# Reading a minibinder interface on a kinesin light chain relative

The target is a protein from Serendipita indica related to kinesin light chain, possibly a single domain of it. Its binding site lies across several helices and mixes charged side chains with aromatic and aliphatic ones. Every structure and outcome here is computed, and none has been measured.

Target sequence: MNSLANTLHERGQLEEAEKIRREVLALRLEILGRQHLDTLSAMSSLACTLFDCGQLEEAEKMEQEVLALLLDILGRRHPASIRAMHNRAVTLYTRGQFEDVIQLVRPTMDLQDQILDKDHPDISDLEKLYIGAMSMQSRNCS

Starting binder, 71 residues: SEAFEKMKKEVKGMSNKELKKADDAFDEAIEEAEESGDEELAEKLLELQPYWPYLVAAQRMKNANNGLDDD

Computed backbone of the complex, before any changes:
């Protein structure tokens, strides 16, 4: 009973967070436009809330758009692009799309010597997800 | 699995500092098992390796947004 009550409580908080984040995104789209970094940050925050709510398809679509624009504006090595890649990789991993994780992350792993901070948690997470995705494909390829 | 659900409960709610420490400890455990030749422990840790990074990364993703939700 207690775990069910805790789950319902957490879902109530997430629904309110989603509502607020949709309002923030709508305002930033109106004021700053779609390609502004603060608008993209709001899109990322909403995607994270959608992920926590279990709405993985919508989260992935938003993460794909955010990452595409950040790669275009800031490039693959920028910390904001790395964070967006991290979050998209987590969502793909959760959905069991391990080949997509590998294809997403491999170019960044190939730039290993040029990454500014190898100890950065987002870089470390990406490396481990990359290795984990390859392992999961190996275990499940039959 | 039962081990996966245990890890999931342990990671849930960890701060970014706690996640870093736990992730480093996992890496060190693998290195130590390999260096000591403890093949049973090394195999056990490698079996968990595809699951552990996901739990850590997912919690870090949540932590990045929790301050906005709690404010």
């Amino acid at each position: 009973m207690n775990s069910l009550a805790n789950t319902l409580h957490e879902r109530g908080q997430l629904e309110e967070a989603e509502k607020i984040r949709r309002e923030v995104l709508a305002l930033r789209l109106e004021i700053l436009g779609r390609q502004h970094l603060d608008t993209l940050s709001a899109m990322s925050s909403l995607a994270c809330t959608l992920f926590d709510c279990g709405q993985l398809e919508e989260a992935e679509k938003m993460e794909q758009e955010v990452l595409a624009l950040l790669l275009d504006i800031l490039g693959r090595r920028h910390p904001a692009s790395i964070r967006a890649m991290h979050n998209r990789a987590v969502t793909l991993y959760t959905r069991g799309q391990f080949e997509d994780v590998i294809q997403l992350v491999r170019p960044t792993m190939d730039l290993q010597d040029q990454i500014l901070d190898k100890d950065h948690p987002d870089i470390s997470d990406l490396e481990k997800l990359y290795i984990g995705a390859m392992s999961m494909q190996s275990r499940n390829c039959s | 699995s039962e081990a996966f659900e245990k890890m999931k409960k342990e990671v849930k709610g960890m701060s970014n500092k706690e996640l870093k420490k736990a992730d480093d400890a996992f890496d060190e455990a693998i290195e130590e098992a390999e260096e000591s030749g403890d093949e049973e422990l090394a195999e056990k840790l490698l079996e968990l390796q595809p699951y552990w990074p996901y739990l850590v990364a997912a919690q870090r993703m949540k932590n990045a947004n929790n301050g906005l939700d709690d404010d």

The binder lays its third helix along the site, from target Arg139 at one end to Arg21 at the other, while its second helix reaches target Lys128. Each variant makes swaps in the binder and is compared with the best design so far.

## Met61→Arg

Binder Met61 rests against target Cys48, Phe51, Asn87 and Val90. What happens if it becomes a charged arginine?

Prediction: Stability is about the same, and methionine stays. Arginine loses Cys48 but forms a salt bridge with target Glu63 and hydrogen bonds to Thr91 and the Asn87 backbone. These may just repay the cost of partly burying a charge.

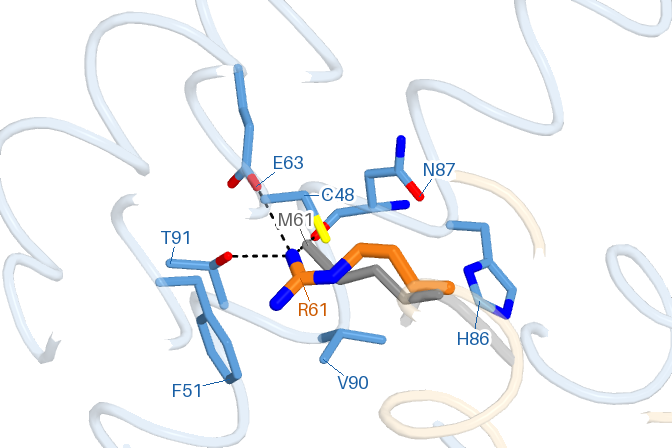
Met61→Arg near target Phe51, Glu63 and Val90, with the old side chain gray, the new one orange and target residues blue. Dashes in these pictures mark polar contacts in a single prediction; the text goes by what most predictions agree on, which may be fewer bonds.

## Pro53→Met

Binder Pro53 sits within the third helix, against target Lys128. How does a long, flexible methionine fare there?

Prediction: The complex is essentially as stable as before, so proline remains. Methionine also leans on Lys128, but binder Asp27 loses its salt bridge to that lysine, perhaps cancelling any benefit.

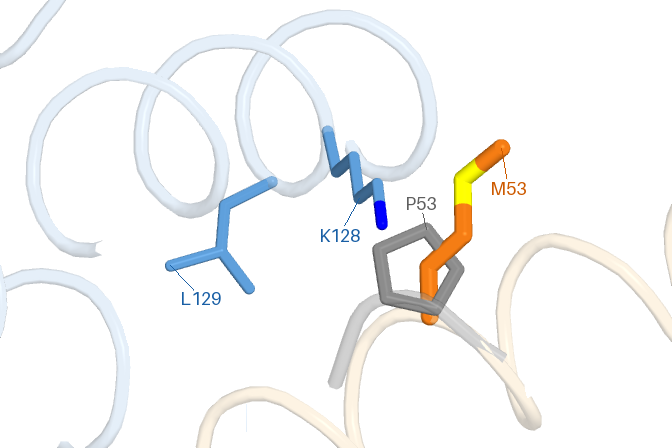
Pro53→Met beside target Lys128 and Leu129.

## Tyr51→His

Binder Tyr51 lies against target Met136. Does the choice of ring matter?

Prediction: The swap makes no appreciable difference and is set aside. Histidine keeps the Met136 contact, suggesting that a smaller ring suffices.

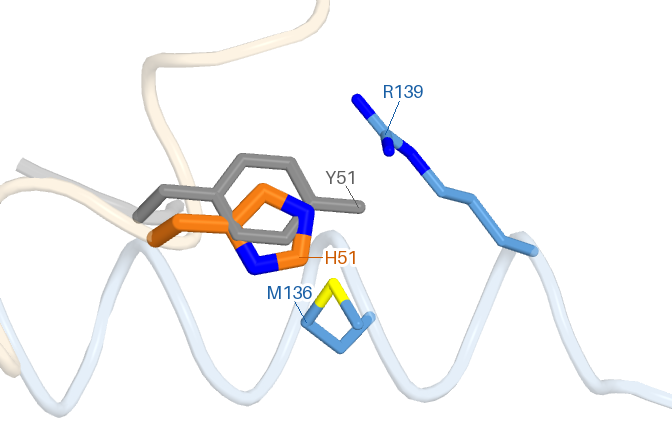
Tyr51→His beside target Met136 and Arg139.

## Tyr54→Trp

Binder Tyr54 touches target Tyr93 and Thr94 and hydrogen bonds to the threonine. What does tryptophan do in its place?

Prediction: Tryptophan is predicted to stabilize the complex, and this becomes the best design so far. The partners and the hydrogen bond are retained. The broader indole ring probably covers the same surface more fully while still offering a donor.

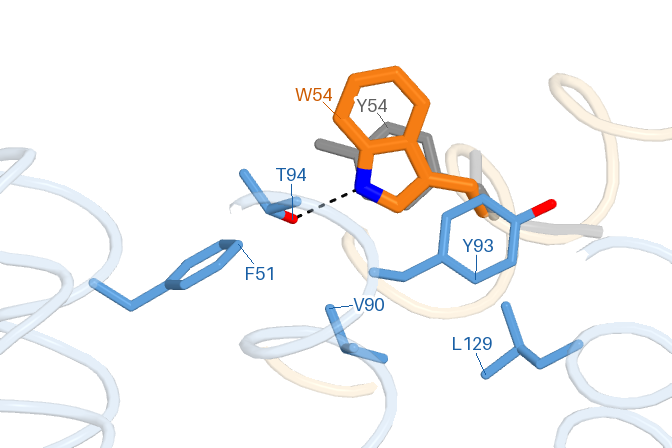
Tyr54→Trp among target Phe51, Val90, Tyr93 and Thr94.

## Ala57→Ser + Asn65→Leu

Binder Ala57 touches target Asp125, while binder Asn65 hydrogen bonds to target Arg21 and Ser45 and lies against Cys48. What if one position gains polarity and the other loses it?

Prediction: The pair is predicted to destabilize the complex greatly and is dropped. Serine adds contact with target His86 and Leu129. Leucine fits against target His9, Arg21, Ser45 and Cys48, but its side chain cannot hydrogen bond. That loss is a plausible cause, though serine may share the blame.

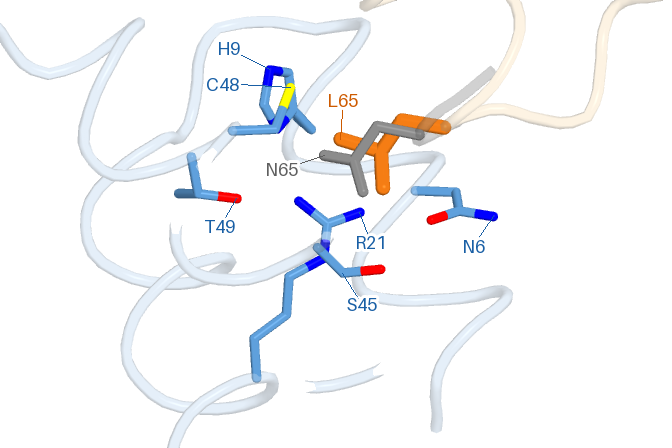
Asn65→Leu among target His9, Arg21, Ser45 and Cys48.

## Ala57→Ser + Asn66→Asp

Binder Ala57 again starts against target Asp125, and binder Asn66 only grazes target Arg21. How does serine do alongside an aspartate?

Prediction: This variant is also predicted to destabilize the complex, less severely, and is not kept. Serine again meets target His86, Asp125 and Leu129, while aspartate finds no lasting partner. A hydroxyl may be poorly satisfied in that tight space.

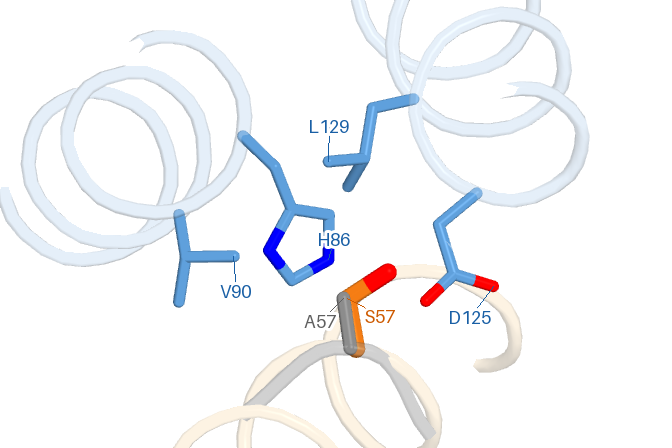
Ala57→Ser among target His86, Asp125 and Leu129.

## Asp23→Ser + Asn66→Asp

Binder Asp23 forms a salt bridge with target Lys128 but sits near the like charge of Asp125. What follows from making it neutral while Asn66, at the fringe of target Arg21, turns acidic?

Prediction: Stability hardly moves, and neither swap is adopted. Serine hydrogen bonds to Lys128, perhaps trading weaker attraction for less repulsion. Asp66 again has no steady partner; its tolerance here hints that Ser57 caused the previous setback.

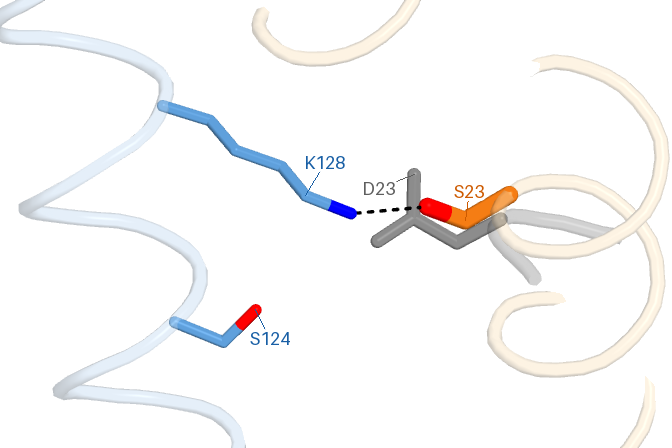
Asp23→Ser beside target Ser124 and Lys128.

## Arg60→Phe + Lys62→Ser

Binder Arg60 lies against target Pro121 and forms a salt bridge with Asp125, and binder Lys62 touches target Asp52. What happens without these positive charges?

Prediction: The swaps are predicted to destabilize the complex severely and are discarded. No reliable binding arrangement emerges, so new contacts cannot be read. Losing charge complementarity with the target's aspartates is a reasonable guess.

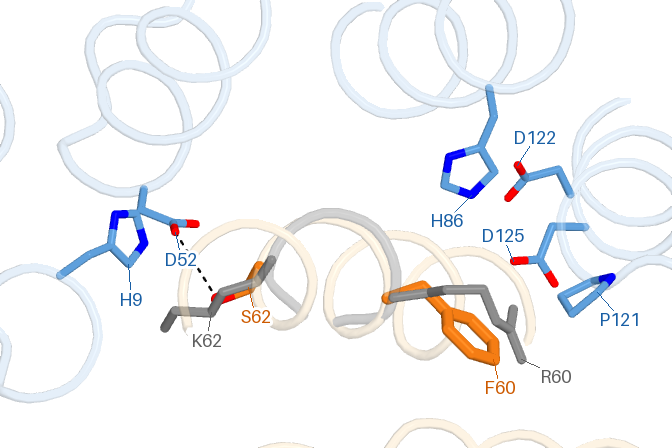
Arg60→Phe + Lys62→Ser, with target Asp52, Pro121 and Asp125.

## Arg60→Pro

Suppose only binder Arg60, the partner of target Pro121 and Asp125, is changed. How does proline serve?

Prediction: Proline is predicted to destabilize the complex sharply, so arginine stays. The binder's placement is again uncertain. Proline cannot make the salt bridge and lacks the backbone NH a helix uses, so either could be responsible.

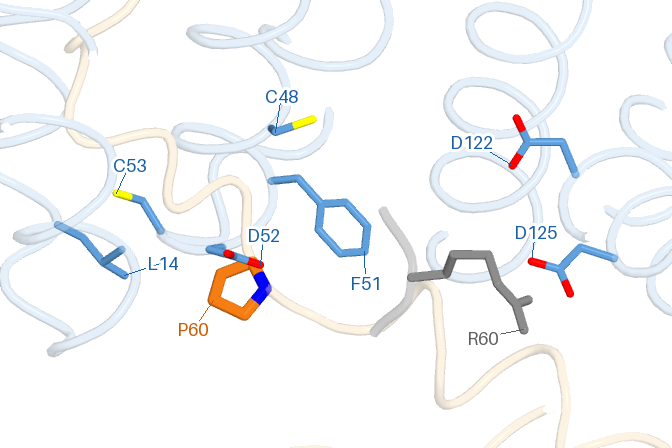
Arg60→Pro laid onto the earlier design's pose, with target Phe51, Asp52 and Asp125.

## Ala57→His + Asn66→Arg

Binder Ala57 sits against target Asp125, and Asn66 skims target Arg21. What comes of larger side chains at both?

Prediction: Together they are predicted to destabilize the complex heavily, and both are left behind. With no trustworthy pose, explanations are tentative: histidine may crowd the interface, or arginine may repel Arg21.

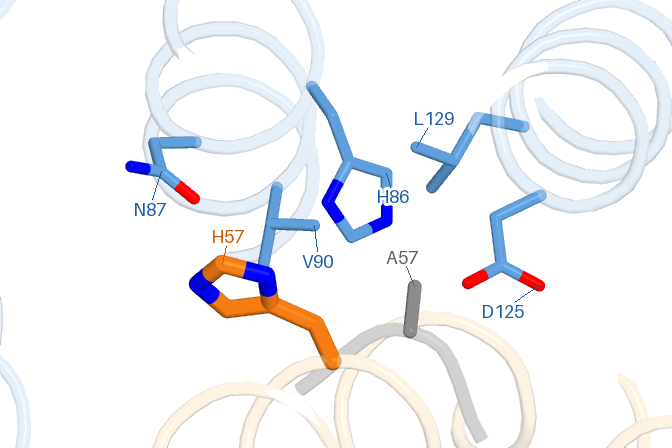
Ala57→His among target His86, Val90, Asp125 and Leu129.

## Lys44→Glu

Binder Lys44 has no regular contact with the target. Does reversing its charge register?

Prediction: Stability is effectively unchanged, and lysine remains. Glutamate makes no steady contact either, as expected for a position outside the interface.

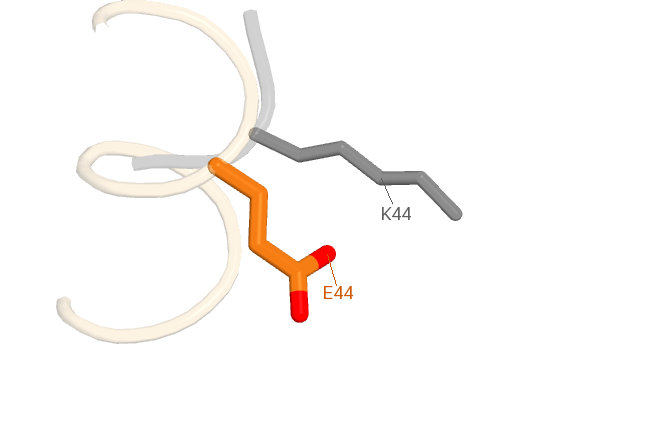
Lys44→Glu, with no target residue near enough to draw.

## Pro53→Ala + Val56→Ala

Binder Pro53 touches target Lys128, and binder Val56 just brushes target Asp125. What do two alanines do?

Prediction: They are predicted to stabilize the complex greatly, giving a new best design so far that also carries Trp54. Ala53 keeps the Lys128 contact, and Ala56 has no steady partner. Binder Gln49 now hydrogen bonds to the Lys128 backbone, and Ala57 reaches target Leu129.

Small, helix-favoring residues may let the helix seat more closely. Methionine at 53 brought no gain, so removing proline is not the whole explanation, and neither alanine can be credited alone.

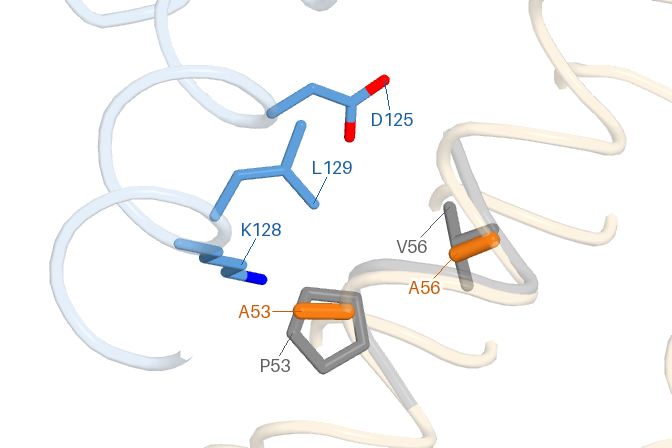
Pro53→Ala + Val56→Ala beside target Asp125, Lys128 and Leu129.

## Asp23→Ala + Gly67→Pro

Binder Asp23 pairs with target Lys128, while Gly67 sits in the binder's tail without a regular partner. What if the charge goes and the tail stiffens?

Prediction: This combination is predicted to destabilize the complex markedly and is not retained. The binder shifts: Ala23 touches Lys128, Pro67 meets target Arg83, and binder Asn65 leaves target Cys48. Alanine lacks the polar bond that aspartate or serine offers, but proline's backbone restriction could equally be at fault.

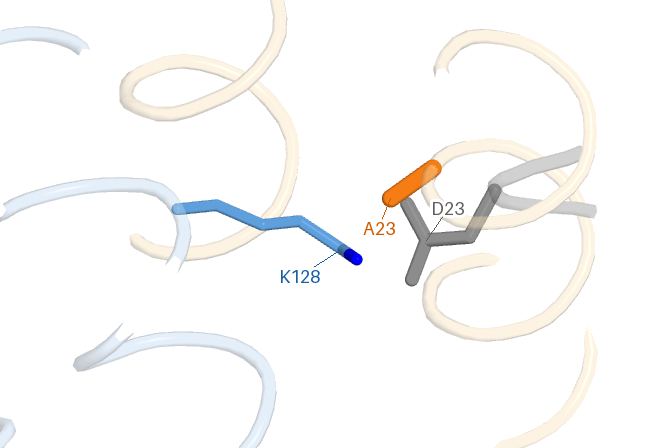
Asp23→Ala beside target Lys128.

## Glu47→Asp + Arg60→Ser

The backbone of binder Glu47 hydrogen bonds to target Arg139, and binder Arg60 engages target Pro121 and Asp125. How does shortening both play out?

Prediction: The variant is predicted to destabilize the complex, so both originals stay. Asp47 keeps the backbone bond and adds a salt bridge to Arg139, but Ser60 scarcely reaches target Arg83, His86 and Asp125. Losing arginine likely outweighs that gain, consistent with the other swaps at 60.

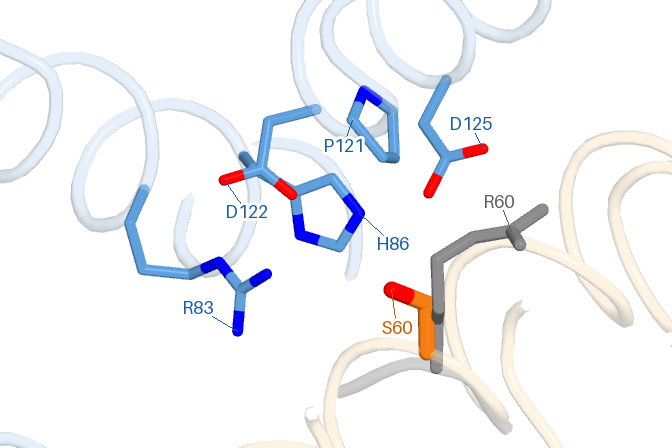
Arg60→Ser near target Arg83, His86, Pro121 and Asp125.

## Ala58→Thr + Ala64→Gln

Binder Ala58 and Ala64 lightly touch target Val90 and Arg83, respectively. What does extra reach do?

Prediction: Stability stays roughly level, and the alanines remain. Threonine meets target Phe51, and glutamine hydrogen bonds to Arg83. The cost of shedding water and ordering these side chains may offset their new contacts.

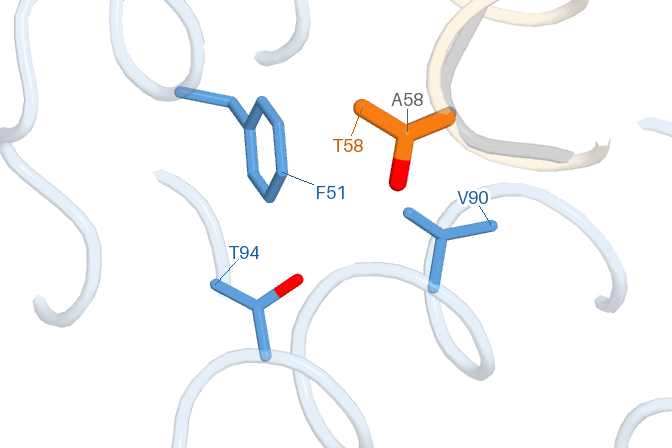
Ala58→Thr near target Phe51, Val90 and Thr94.

## Gln49→Phe + Trp54→Arg

Binder Gln49 hydrogen bonds to the backbone of target Lys128, and binder Trp54 covers target Tyr93 and Thr94. What if the polar position turns aromatic and the aromatic one charged?

Prediction: The swaps are predicted to destabilize the complex strongly and are abandoned. The binder adopts a different pose, with Phe49 on target Lys128 and Leu129, and Arg54 against target Cys48, Phe51 and Val90, forming a salt bridge with Asp52. These contacts apparently cannot replace the lost ring and hydrogen bonds.

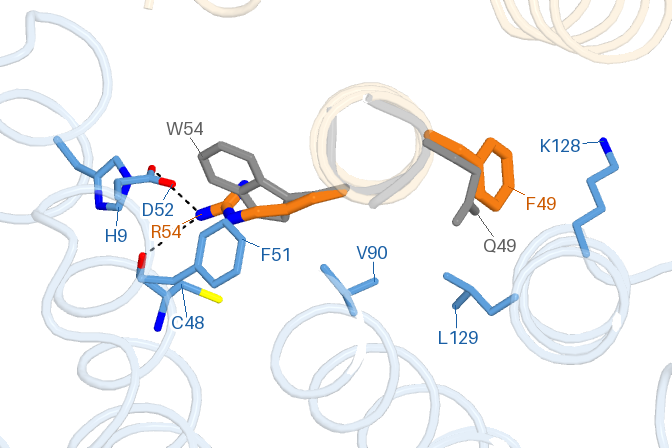
Gln49→Phe + Trp54→Arg, with the old binder laid onto the new pose, near target Phe51, Asp52 and Lys128.

## Pro50→His + Ala53→Lys

Binder Pro50 nestles against target Gly132 and Met136, its backbone hydrogen bonding to Tyr93, and binder Ala53 touches target Lys128. How do histidine and lysine compare?

Prediction: The pair is predicted to destabilize the complex drastically and is not carried forward. No dependable pose results. Histidine may be too bulky beside Gly132, and lysine may repel Lys128.

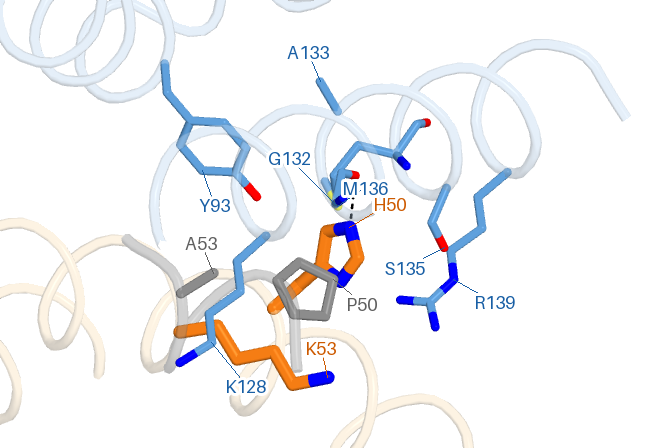
Pro50→His + Ala53→Lys near target Tyr93, Lys128, Gly132 and Met136.

## Ala53→Ser + Trp54→Tyr

Binder Ala53 meets target Lys128, and Trp54 meets target Tyr93 and Thr94. What is the effect of a hydroxyl-bearing residue at each?

Prediction: These swaps are predicted to destabilize the complex and are not adopted. Both positions keep their partners, but binder Gln49 loses its bond to the Lys128 backbone. The result agrees with the earlier preference for tryptophan, though serine's weaker helix propensity may contribute.

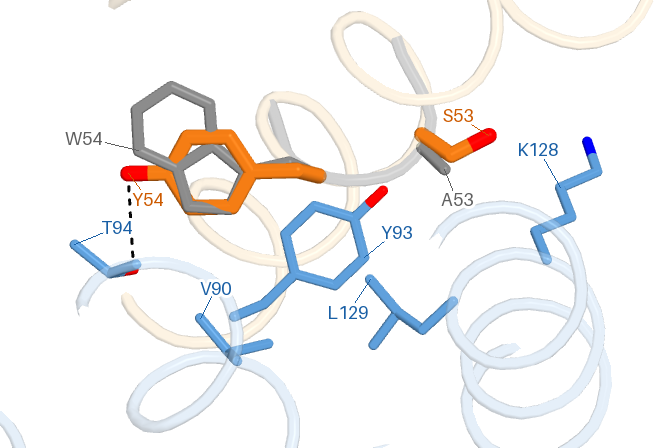
Ala53→Ser + Trp54→Tyr near target Tyr93, Thr94 and Lys128.

## What the target wants

The best design overall carries Pro53→Ala + Tyr54→Trp + Val56→Ala. It is predicted to form a far more stable complex than the starting binder, with a confidently modelled interface.

Final binder: SEAFEKMKKEVKGMSNKELKKADDAFDEAIEEAEESGDEELAEKLLELQPYWAWLAAAQRMKNANNGLDDD

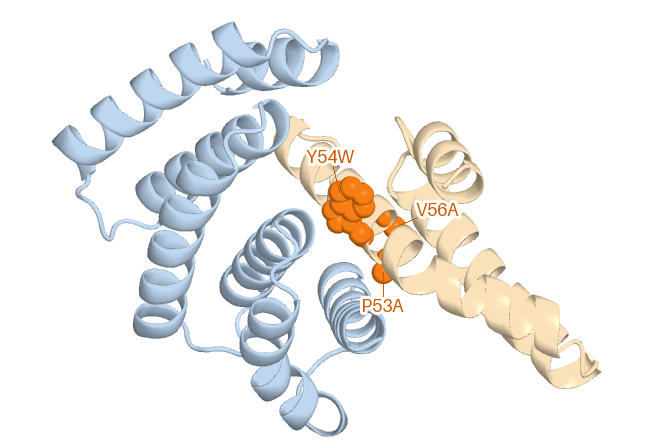
The final complex, with the target pale blue, the binder pale orange and side chains that differ from the start as orange spheres.

The predictions favor a closely seated helix with tryptophan at binder position 54, against target Tyr93 and Thr94, and alanines at 53, 56 and 57 along the target's Asp125 to Leu129 stretch. Binder Pro50 fits against target Gly132 and Met136. Position 51 accepts tyrosine or histidine, and 61 accepts methionine or arginine beside target Phe51 and Val90.

Around this core, they favor matched polar partners: binder Arg60 for target Asp125, Asn65 for target Arg21 and Ser45, and Asp23, Asp27 and Gln49 for the side chain and backbone of target Lys128. Much of this evidence comes from paired swaps, so individual roles remain inferred.

The modelled outcomes argue against replacing Arg60, putting proline there, enlarging Pro50 or Ala57, placing positive charge at 53 or 54, and stripping the polar group from Asn65. Extra contacts alone do not reliably improve predicted binding; the favored side chains are those that suit their target neighbors and leave the helix well seated.